# Refining a minibinder against a barstar domain protein

The target is a barstar (barnase inhibitor) domain-containing protein from Caulobacterales.

Target sequence: MFTTDDDKLRADWELLAHGAVTLFWRKRLFDDAKEALRALDYRLVEVLCTTSDQFTADVGFGLNWLGQFGYEPWTGNLDALNDGLRDPPFGPTGCLALCLEGFHQLIAENPTLANGVLDVIEYQSRNQLLIGRRLLALVQTNDGSFHAAALGARGATWNQAEWLNSSRILKPT

Starting minibinder, 66 residues: RLHLPVDGVKSREDGHKAFLSMAMYANKVGSDRLVDIAQELSNVLAEPNPDLDKVIALMKEFEAAQ

Modelled complex:
Amino acid sequence: MFTTDDDKLRADWELLAHGAVTLFWRKRLFDDAKEALRALDYRLVEVLCTTSDQFTADVGFGLNWLGQFGYEPWTGNLDALNDGLRDPPFGPTGCLALCLEGFHQLIAENPTLANGVLDVIEYQSRNQLLIGRRLLALVQTNDGSFHAAALGARGATWNQAEWLNSSRILKPT
Amino acid sequence: RLHLPVDGVKSREDGHKAFLSMAMYANKVGSDRLVDIAQELSNVLAEPNPDLDKVIALMKEFEAAQ
Repeated sequence: MFTTDDDKLRADWELLAHGAVTLFWRKRLFDDAKEALRALDYRLVEVLCTTSDQFTADVGFGLNWLGQFGYEPWTGNLDALNDGLRDPPFGPTGCLALCLEGFHQLIAENPTLANGVLDVIEYQSRNQLLIGRRLLALVQTNDGSFHAAALGARGATWNQAEWLNSSRILKPT
Repeated sequence: RLHLPVDGVKSREDGHKAFLSMAMYANKVGSDRLVDIAQELSNVLAEPNPDLDKVIALMKEFEAAQ
């Protein structure tokens, strides 16, 4: 039940205030964010993005695709993902995070799927807030120039510690 | 009870922070009416070029419905 005035003091408030999708360049910051959400009783779906087939299988498994739909794996259909995120397996307090490590690899292989996944997460995150639940994504990428335009007419936001990291922005070497 | 910074809305980001506060408060007090207003705000903010005057109007409607 989302009934306390202390919600704005939670670490996840800061993430959600910038949108459902937060980008990380440094794996250490990504891992720290995962641990902060774990301390808030988030259920974490942790996926290492190696290939699109492995990605879709692991996301589907983390979302209990078989229990939700009676089949597996999720094959990358974005309308189906939208359905799978309408009532996914949340943690005990109604909080769920998709933790996508190495996302630059999925972008390189299948940019349409990669951007579509983030867009669906942003859309469903807003719907979940309206029913008192929290859905967000932590996205780690070694591509410090990544820009996820058009997530429900919002872009994805870099974690604030990454805003001051000029090495992320200036990677010509 | 929820104070909304109506005069401070200059961007989509300002509107989104208001939406977050509105959604959380509406669920805290259990008001379907307030949820419906927050839903409409979410829809306006999802447009490529959101009408900020409508954002402000929805925030005022939310304050009045409290």

All structures and binding outcomes here are computed predictions, and none comes from an experiment.

## Along the binder's first two helices

Are Val35Leu and Gln39Lys together likely to make the binder stickier toward the target?

Result: Yes, likely stickier, and this design becomes the current lead. Both positions lie on binder helix 2, facing target Leu130. Valine only grazes that residue, whereas the longer leucine rests against it. Lysine keeps the contact that glutamine makes there. Better nonpolar packing is a plausible reason for the gain, though neither change is tested alone.

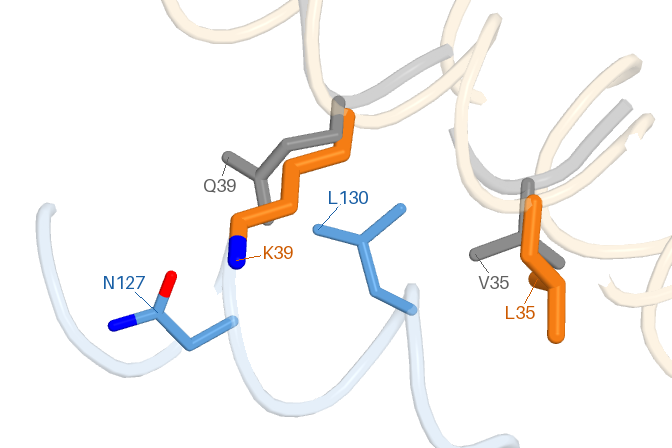
Val35Leu and Gln39Lys near target Asn127 and Leu130, with old side chains in gray, new ones in orange and target residues in blue. Here and below, any dashes link polar atoms that lie close in one sampled model; the description keeps to bonds found in a majority of the models.

Does Lys17Arg weaken or strengthen binding to the target?

Result: It strengthens predicted binding and joins the current lead. On binder helix 1, both side chains touch target Ala17, but arginine adds a salt bridge to target Glu14. Its longer reach and broad charged tip probably suit that acidic partner. Binder His16 also gains contact with target Arg126.

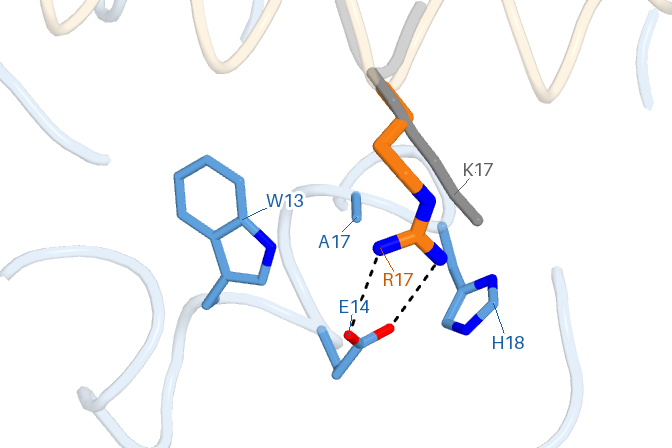
Lys17Arg with target Trp13, Glu14, Ala17 and His18.

Is Lys28Phe tolerated without loss of affinity?

Result: No, predicted affinity drops, so the change is discarded. Binder Lys28, late in helix 1, only brushes the start of the target chain. Phenylalanine settles against target Met1 and Phe2, but binder Leu35 loses its packing with target Leu130, and binder Ser42 its hydrogen bond to target Arg126. The ring may shift the binder, although these contacts alone do not establish the cause.

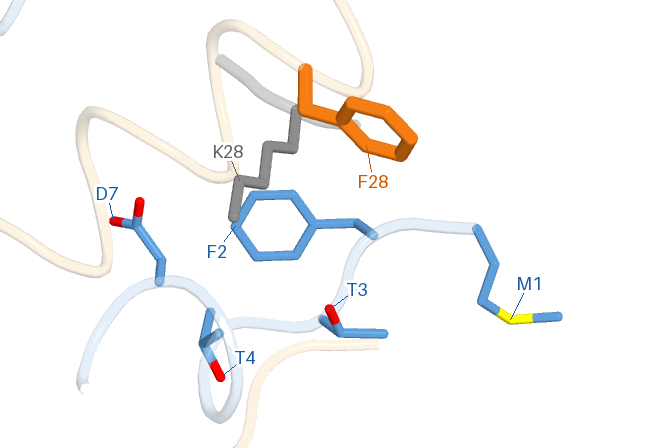
Lys28Phe beside target Met1, Phe2, Thr3, Thr4 and Asp7.

Is binding diminished in the design carrying Arg1Val and Phe19Tyr?

Result: Yes, modelled binding is greatly diminished, and the current lead stands. Valine, at the binder's tip, gives up a faint contact with target Met1. In helix 1, tyrosine keeps phenylalanine's contacts with target Arg126, Leu129 and Leu130 and adds a hydrogen bond to that arginine's backbone. Binder Leu35 loses its packing and binder Ser42 its hydrogen bond. Fitting a hydroxyl into this largely nonpolar site may be costly, but the two changes cannot be separated.

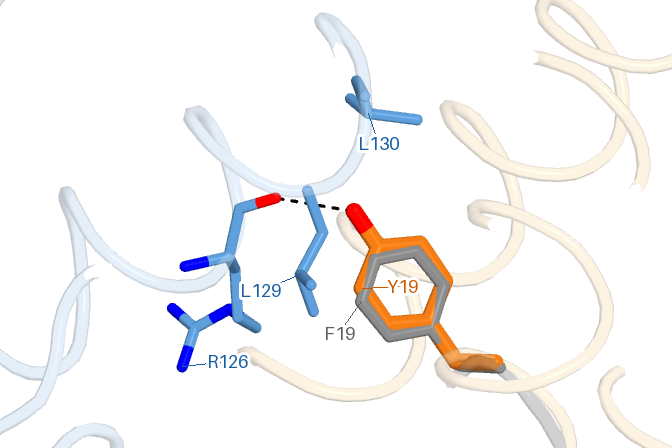
Phe19Tyr among target Arg126, Leu129 and Leu130.

Could you tell me whether Lys28Arg is likely to hurt the interaction?

Result: No, the predicted interaction stays about the same, and the current lead keeps lysine. Arginine turns glancing contacts into hydrogen bonds to the backbone of target Phe2 and Thr3, plus a salt bridge with target Asp7. Such bonds may earn little at an edge where water competes for them and the chain is probably mobile.

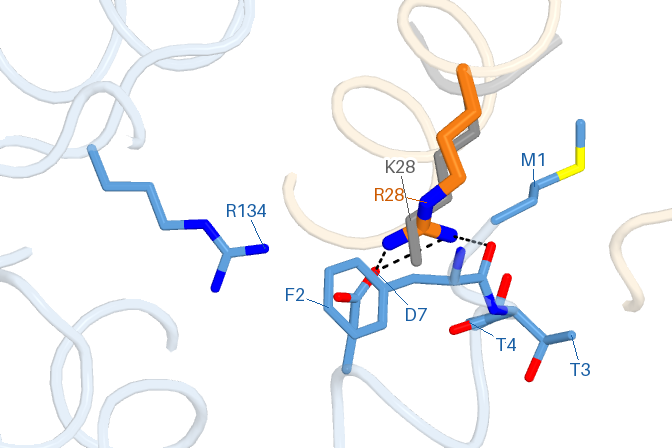
Lys28Arg with the target's first residues, including Phe2, Thr3 and Asp7.

Ser42Thr would impair recognition of the target. True?

Result: Not true; recognition is predicted to hold steady, and serine stays. Binder Ser42, on helix 2, forms a hydrogen bond with target Arg126, while threonine only skims target Arg126 and Leu130. That bond therefore seems to contribute little.

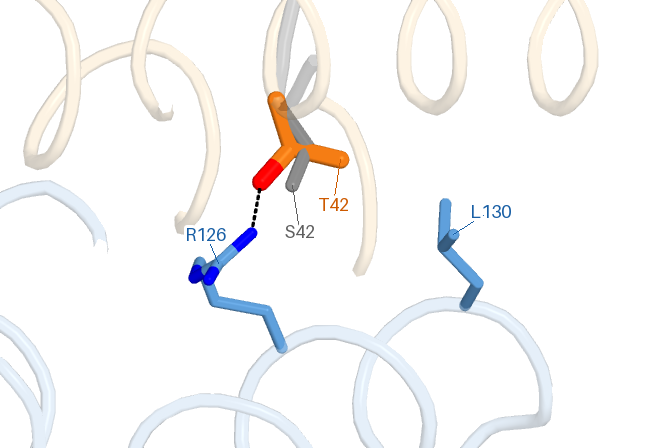
Ser42Thr opposite target Arg126 and Leu130.

Are Asn27His and Lys28Gly likely to make the binder stickier?

Result: No, predicted binding is essentially unchanged, and neither is kept. Binder Asn27, late in helix 1, hydrogen-bonds to the backbone of target Leu129, Leu130 and Gly132. Histidine gives up those bonds and lies against target Ile131 and Gly132, while glycine makes no lasting contact. The ring's packing may offset the lost bonds, though the paired change leaves this uncertain.

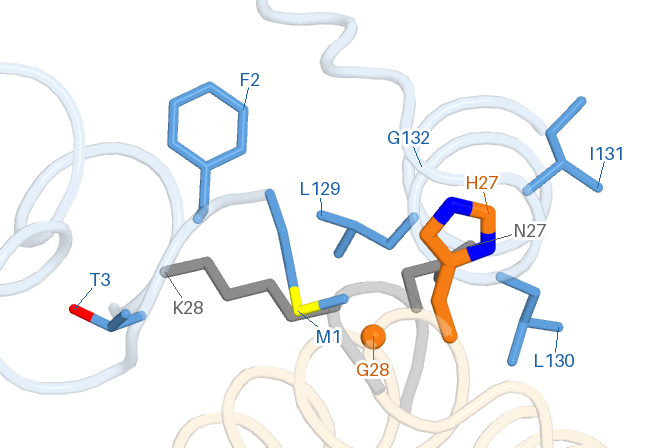
Asn27His and Lys28Gly near target Met1 to Thr3 and Leu129 to Gly132.

Do His16Trp and Lys28Glu weaken or strengthen binding?

Result: Neither; computed binding is steady, and the current lead remains. Binder His16, in helix 1, hydrogen-bonds to the backbone of target Leu16 and touches target Ala17, Gly19 and Arg126. Tryptophan instead leans on target Arg126 and Arg154, and glutamate meets target Met1. The packing of binder Leu35 and the hydrogen bond of binder Ser42 disappear. Gains and losses may cancel, but each change's share is unknown.

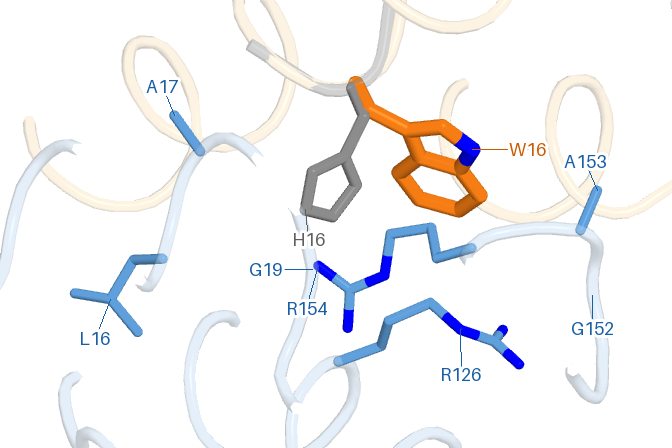
His16Trp with target residues including Leu16, Ala17, Gly19, Arg126 and Arg154.

## The target's nonpolar patch and its rim

Is Leu20Asp tolerated without loss of affinity?

Result: No, expected affinity falls sharply, and leucine stays. Binder Leu20, midway along helix 1, nestles among target Trp13, Leu16, Ala17 and Leu129. With aspartate, the binder cannot be placed reliably on the target, so its new contacts are unknown. The likely problem is burying a short, charged side chain among greasy ones that cannot replace its surrounding water.

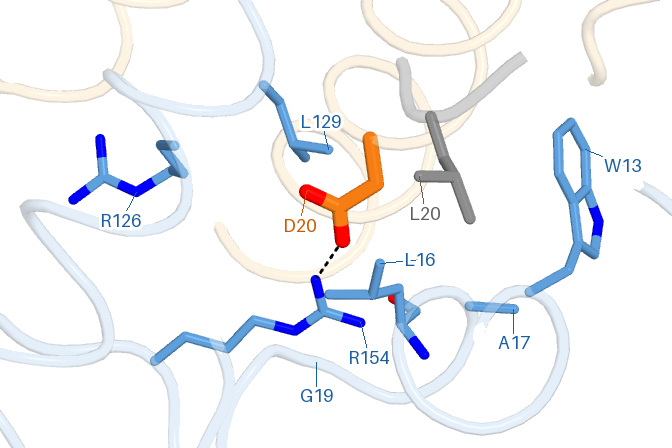
Leu20Asp with target residues including Trp13, Leu16, Ala17 and Leu129.

Is binding diminished in the Phe19Val design?

Result: Yes, predicted binding is far weaker, and the change is dropped. Binder Phe19 spans target Arg126, Leu129 and Leu130, whereas the valine design has no dependable bound arrangement. Valine is also nonpolar, which suggests that this position needs the size or flat shape of the ring as well.

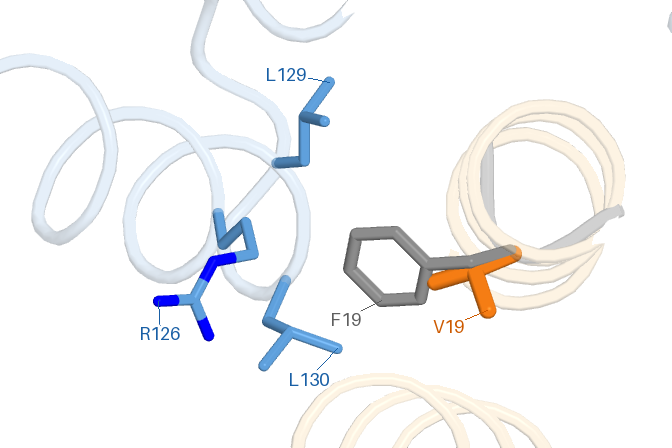
Phe19Val, laid onto the current lead's pose, with target Arg126, Leu129 and Leu130.

Could you say whether Asn27Ser is likely to hurt the interaction?

Result: Yes, it is predicted to hurt, so asparagine stays. Serine loses the hydrogen bonds to the target backbone and makes only slight contact with target Leu129 through Gly132. It is probably too short either to bond as asparagine does or to pack as histidine does.

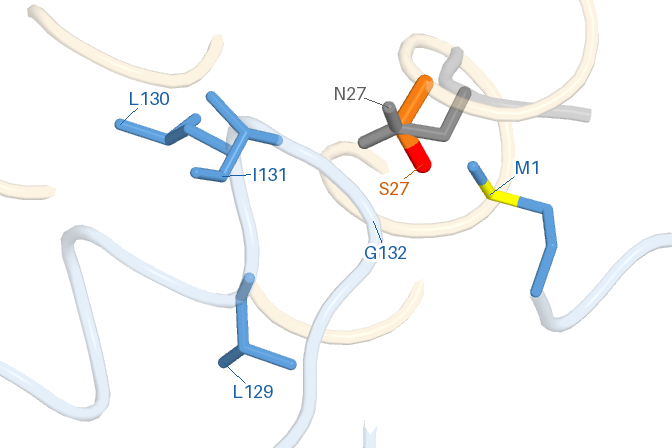
Asn27Ser near target Met1 and Leu129 to Gly132.

## Around target Ala153 and Arg154

Arg12Pro would impair recognition of the target. True?

Result: True, modelled recognition is impaired, and arginine is retained. Early in helix 1, binder Arg12 hydrogen-bonds to the backbone of target Gly152 and Ala153 and lies against target Ala153 and Arg154. Proline removes a positive charge close to target Arg154, but hardly reaches this loop. The lost bonds and packing probably outweigh any relief from repulsion, and proline may also disturb the helix.

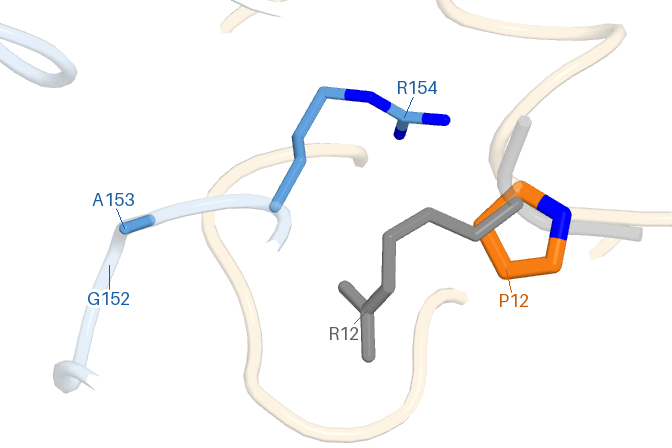
Arg12Pro beside target Gly152, Ala153 and Arg154.

Is His16Tyr likely to make the binder stickier toward the target?

Result: Yes, likely stickier, and this design becomes the current lead. Tyrosine gives up histidine's hydrogen bond to target Leu16 and its contact with target Ala17, keeps target Gly19 and Arg126, and adds target Ala153 and Arg154. Binder Glu13 now meets target Arg154 too.

The broader packing seems to outweigh several losses, including the salt bridge of binder Arg17 and a hydrogen bond from binder Arg12. Tryptophan, tried only alongside Lys28Glu, misses target Gly19 and Ala153, so fit may matter more than bulk.

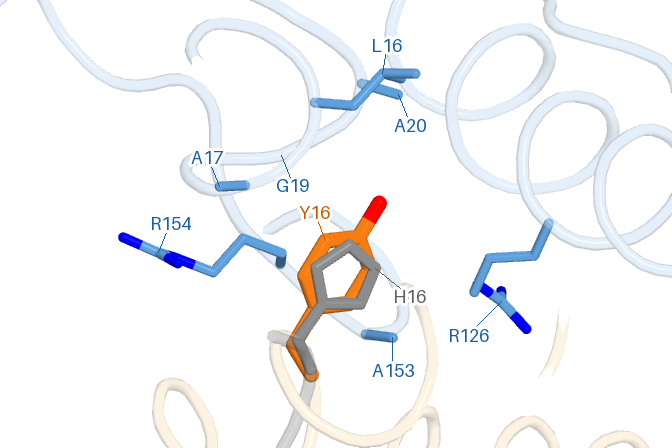
His16Tyr with target residues including Gly19, Arg126, Ala153 and Arg154.

Does Glu13Asp weaken or strengthen binding to the target?

Result: It greatly weakens predicted binding, so glutamate stays. Binder Glu13, in helix 1, rests against target Arg154, and the shorter aspartate forms a salt bridge with it. Binder Tyr16 loses contact with target Ala153, binder Arg12 moves its hydrogen bond from target Gly152 to Ala153, and binder Arg17 regains its salt bridge. The fit against the loop may suffer, but these mixed shifts do not explain so large a drop.

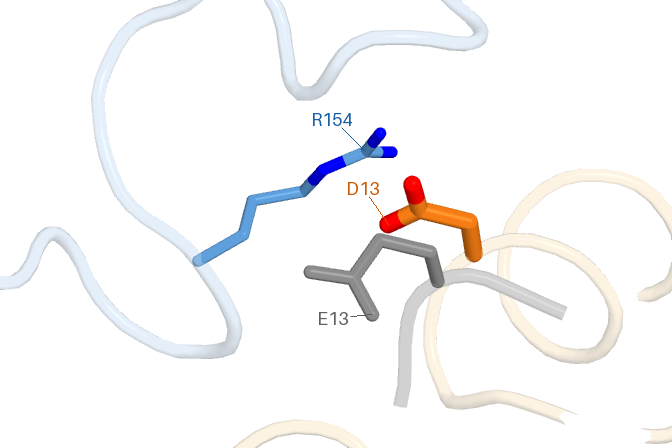
Glu13Asp beside target Arg154.

## The binder's tip and the helices facing target Leu130

Are Leu2Arg and Leu35Asp tolerated together without loss of affinity?

Result: No, computed affinity falls steeply, and neither is kept. In the binder's opening loop, Leu2 has no stable target contact, while arginine hydrogen-bonds to target Thr4. On helix 2, aspartate scarcely reaches target Leu130, against which leucine packs. Binder Asn27 also loses its bonds to target Leu129 and Gly132. A charge facing a nonpolar side chain is a plausible cause, though neither change is isolated.

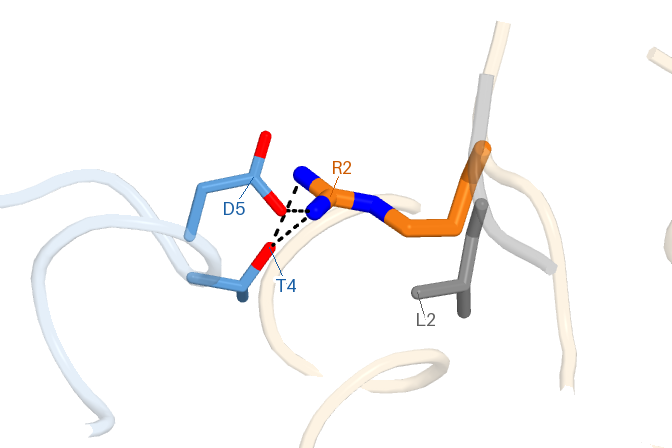
Leu2Arg near target Thr4 and Asp5.

Is binding diminished in the design carrying Phe19Gln and Ser42Trp?

Result: Yes, expected binding is severely diminished, and the current lead stands. No trustworthy complex emerges, so new contacts cannot be described. Polar glutamine replaces the ring that covers target Arg126, Leu129 and Leu130, and bulky tryptophan replaces the serine bonded to that arginine. Losing the ring could be enough, as Phe19Val suggests, but crowding by tryptophan may contribute.

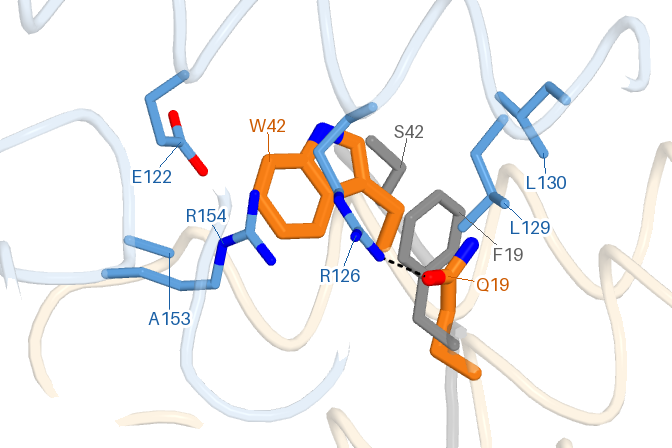
Phe19Gln and Ser42Trp with target residues including Glu122, Arg126, Leu129 and Leu130.

## The whole interface

The best design carries His16Tyr, Lys17Arg, Val35Leu and Gln39Lys. It is predicted to bind far better than the starting design, and its interface is modelled with confidence.

Final sequence: RLHLPVDGVKSREDGYRAFLSMAMYANKVGSDRLLDIAKELSNVLAEPNPDLDKVIALMKEFEAAQ

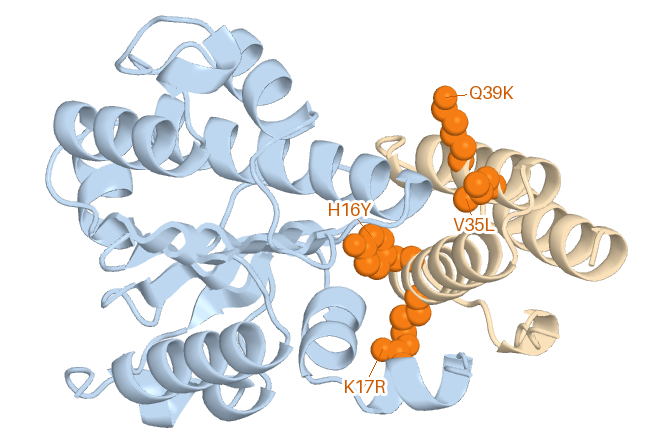
The final complex, with the target in pale blue, the binder in pale orange and side chains that differ from the start as orange spheres.

What does this target want from a binder?

The predictions favor a nonpolar core on helix 1, with binder Phe19 against target Arg126, Leu129 and Leu130, and binder Leu20 against target Trp13, Leu16, Ala17 and Leu129. Binder Ala23 and Met24 extend this surface but are untested. On helix 2, the favored pair is binder Leu35 and Lys39, both against target Leu130.

Toward the target loop from Gly152 to Arg154, the predictions favor binder Arg12, Glu13 and Tyr16: two long charged side chains and an aromatic ring. Arginine is preferred to lysine at binder position 17, although its salt bridge does not persist in the final design. Binder position 27 appears to need enough length to reach the target, as asparagine has. Positions 28 and 42 of the binder accept conservative changes without benefit.

The predictions argue against aspartate at binder position 13 or 20, proline at 12, valine at 19, serine at 27 and phenylalanine at 28. Tyrosine or glutamine at 19 and aspartate at 35 are also suspect, though seen only in paired changes. An extra hydrogen bond or salt bridge does not reliably improve predicted binding, so preserving the close packing of the core comes first.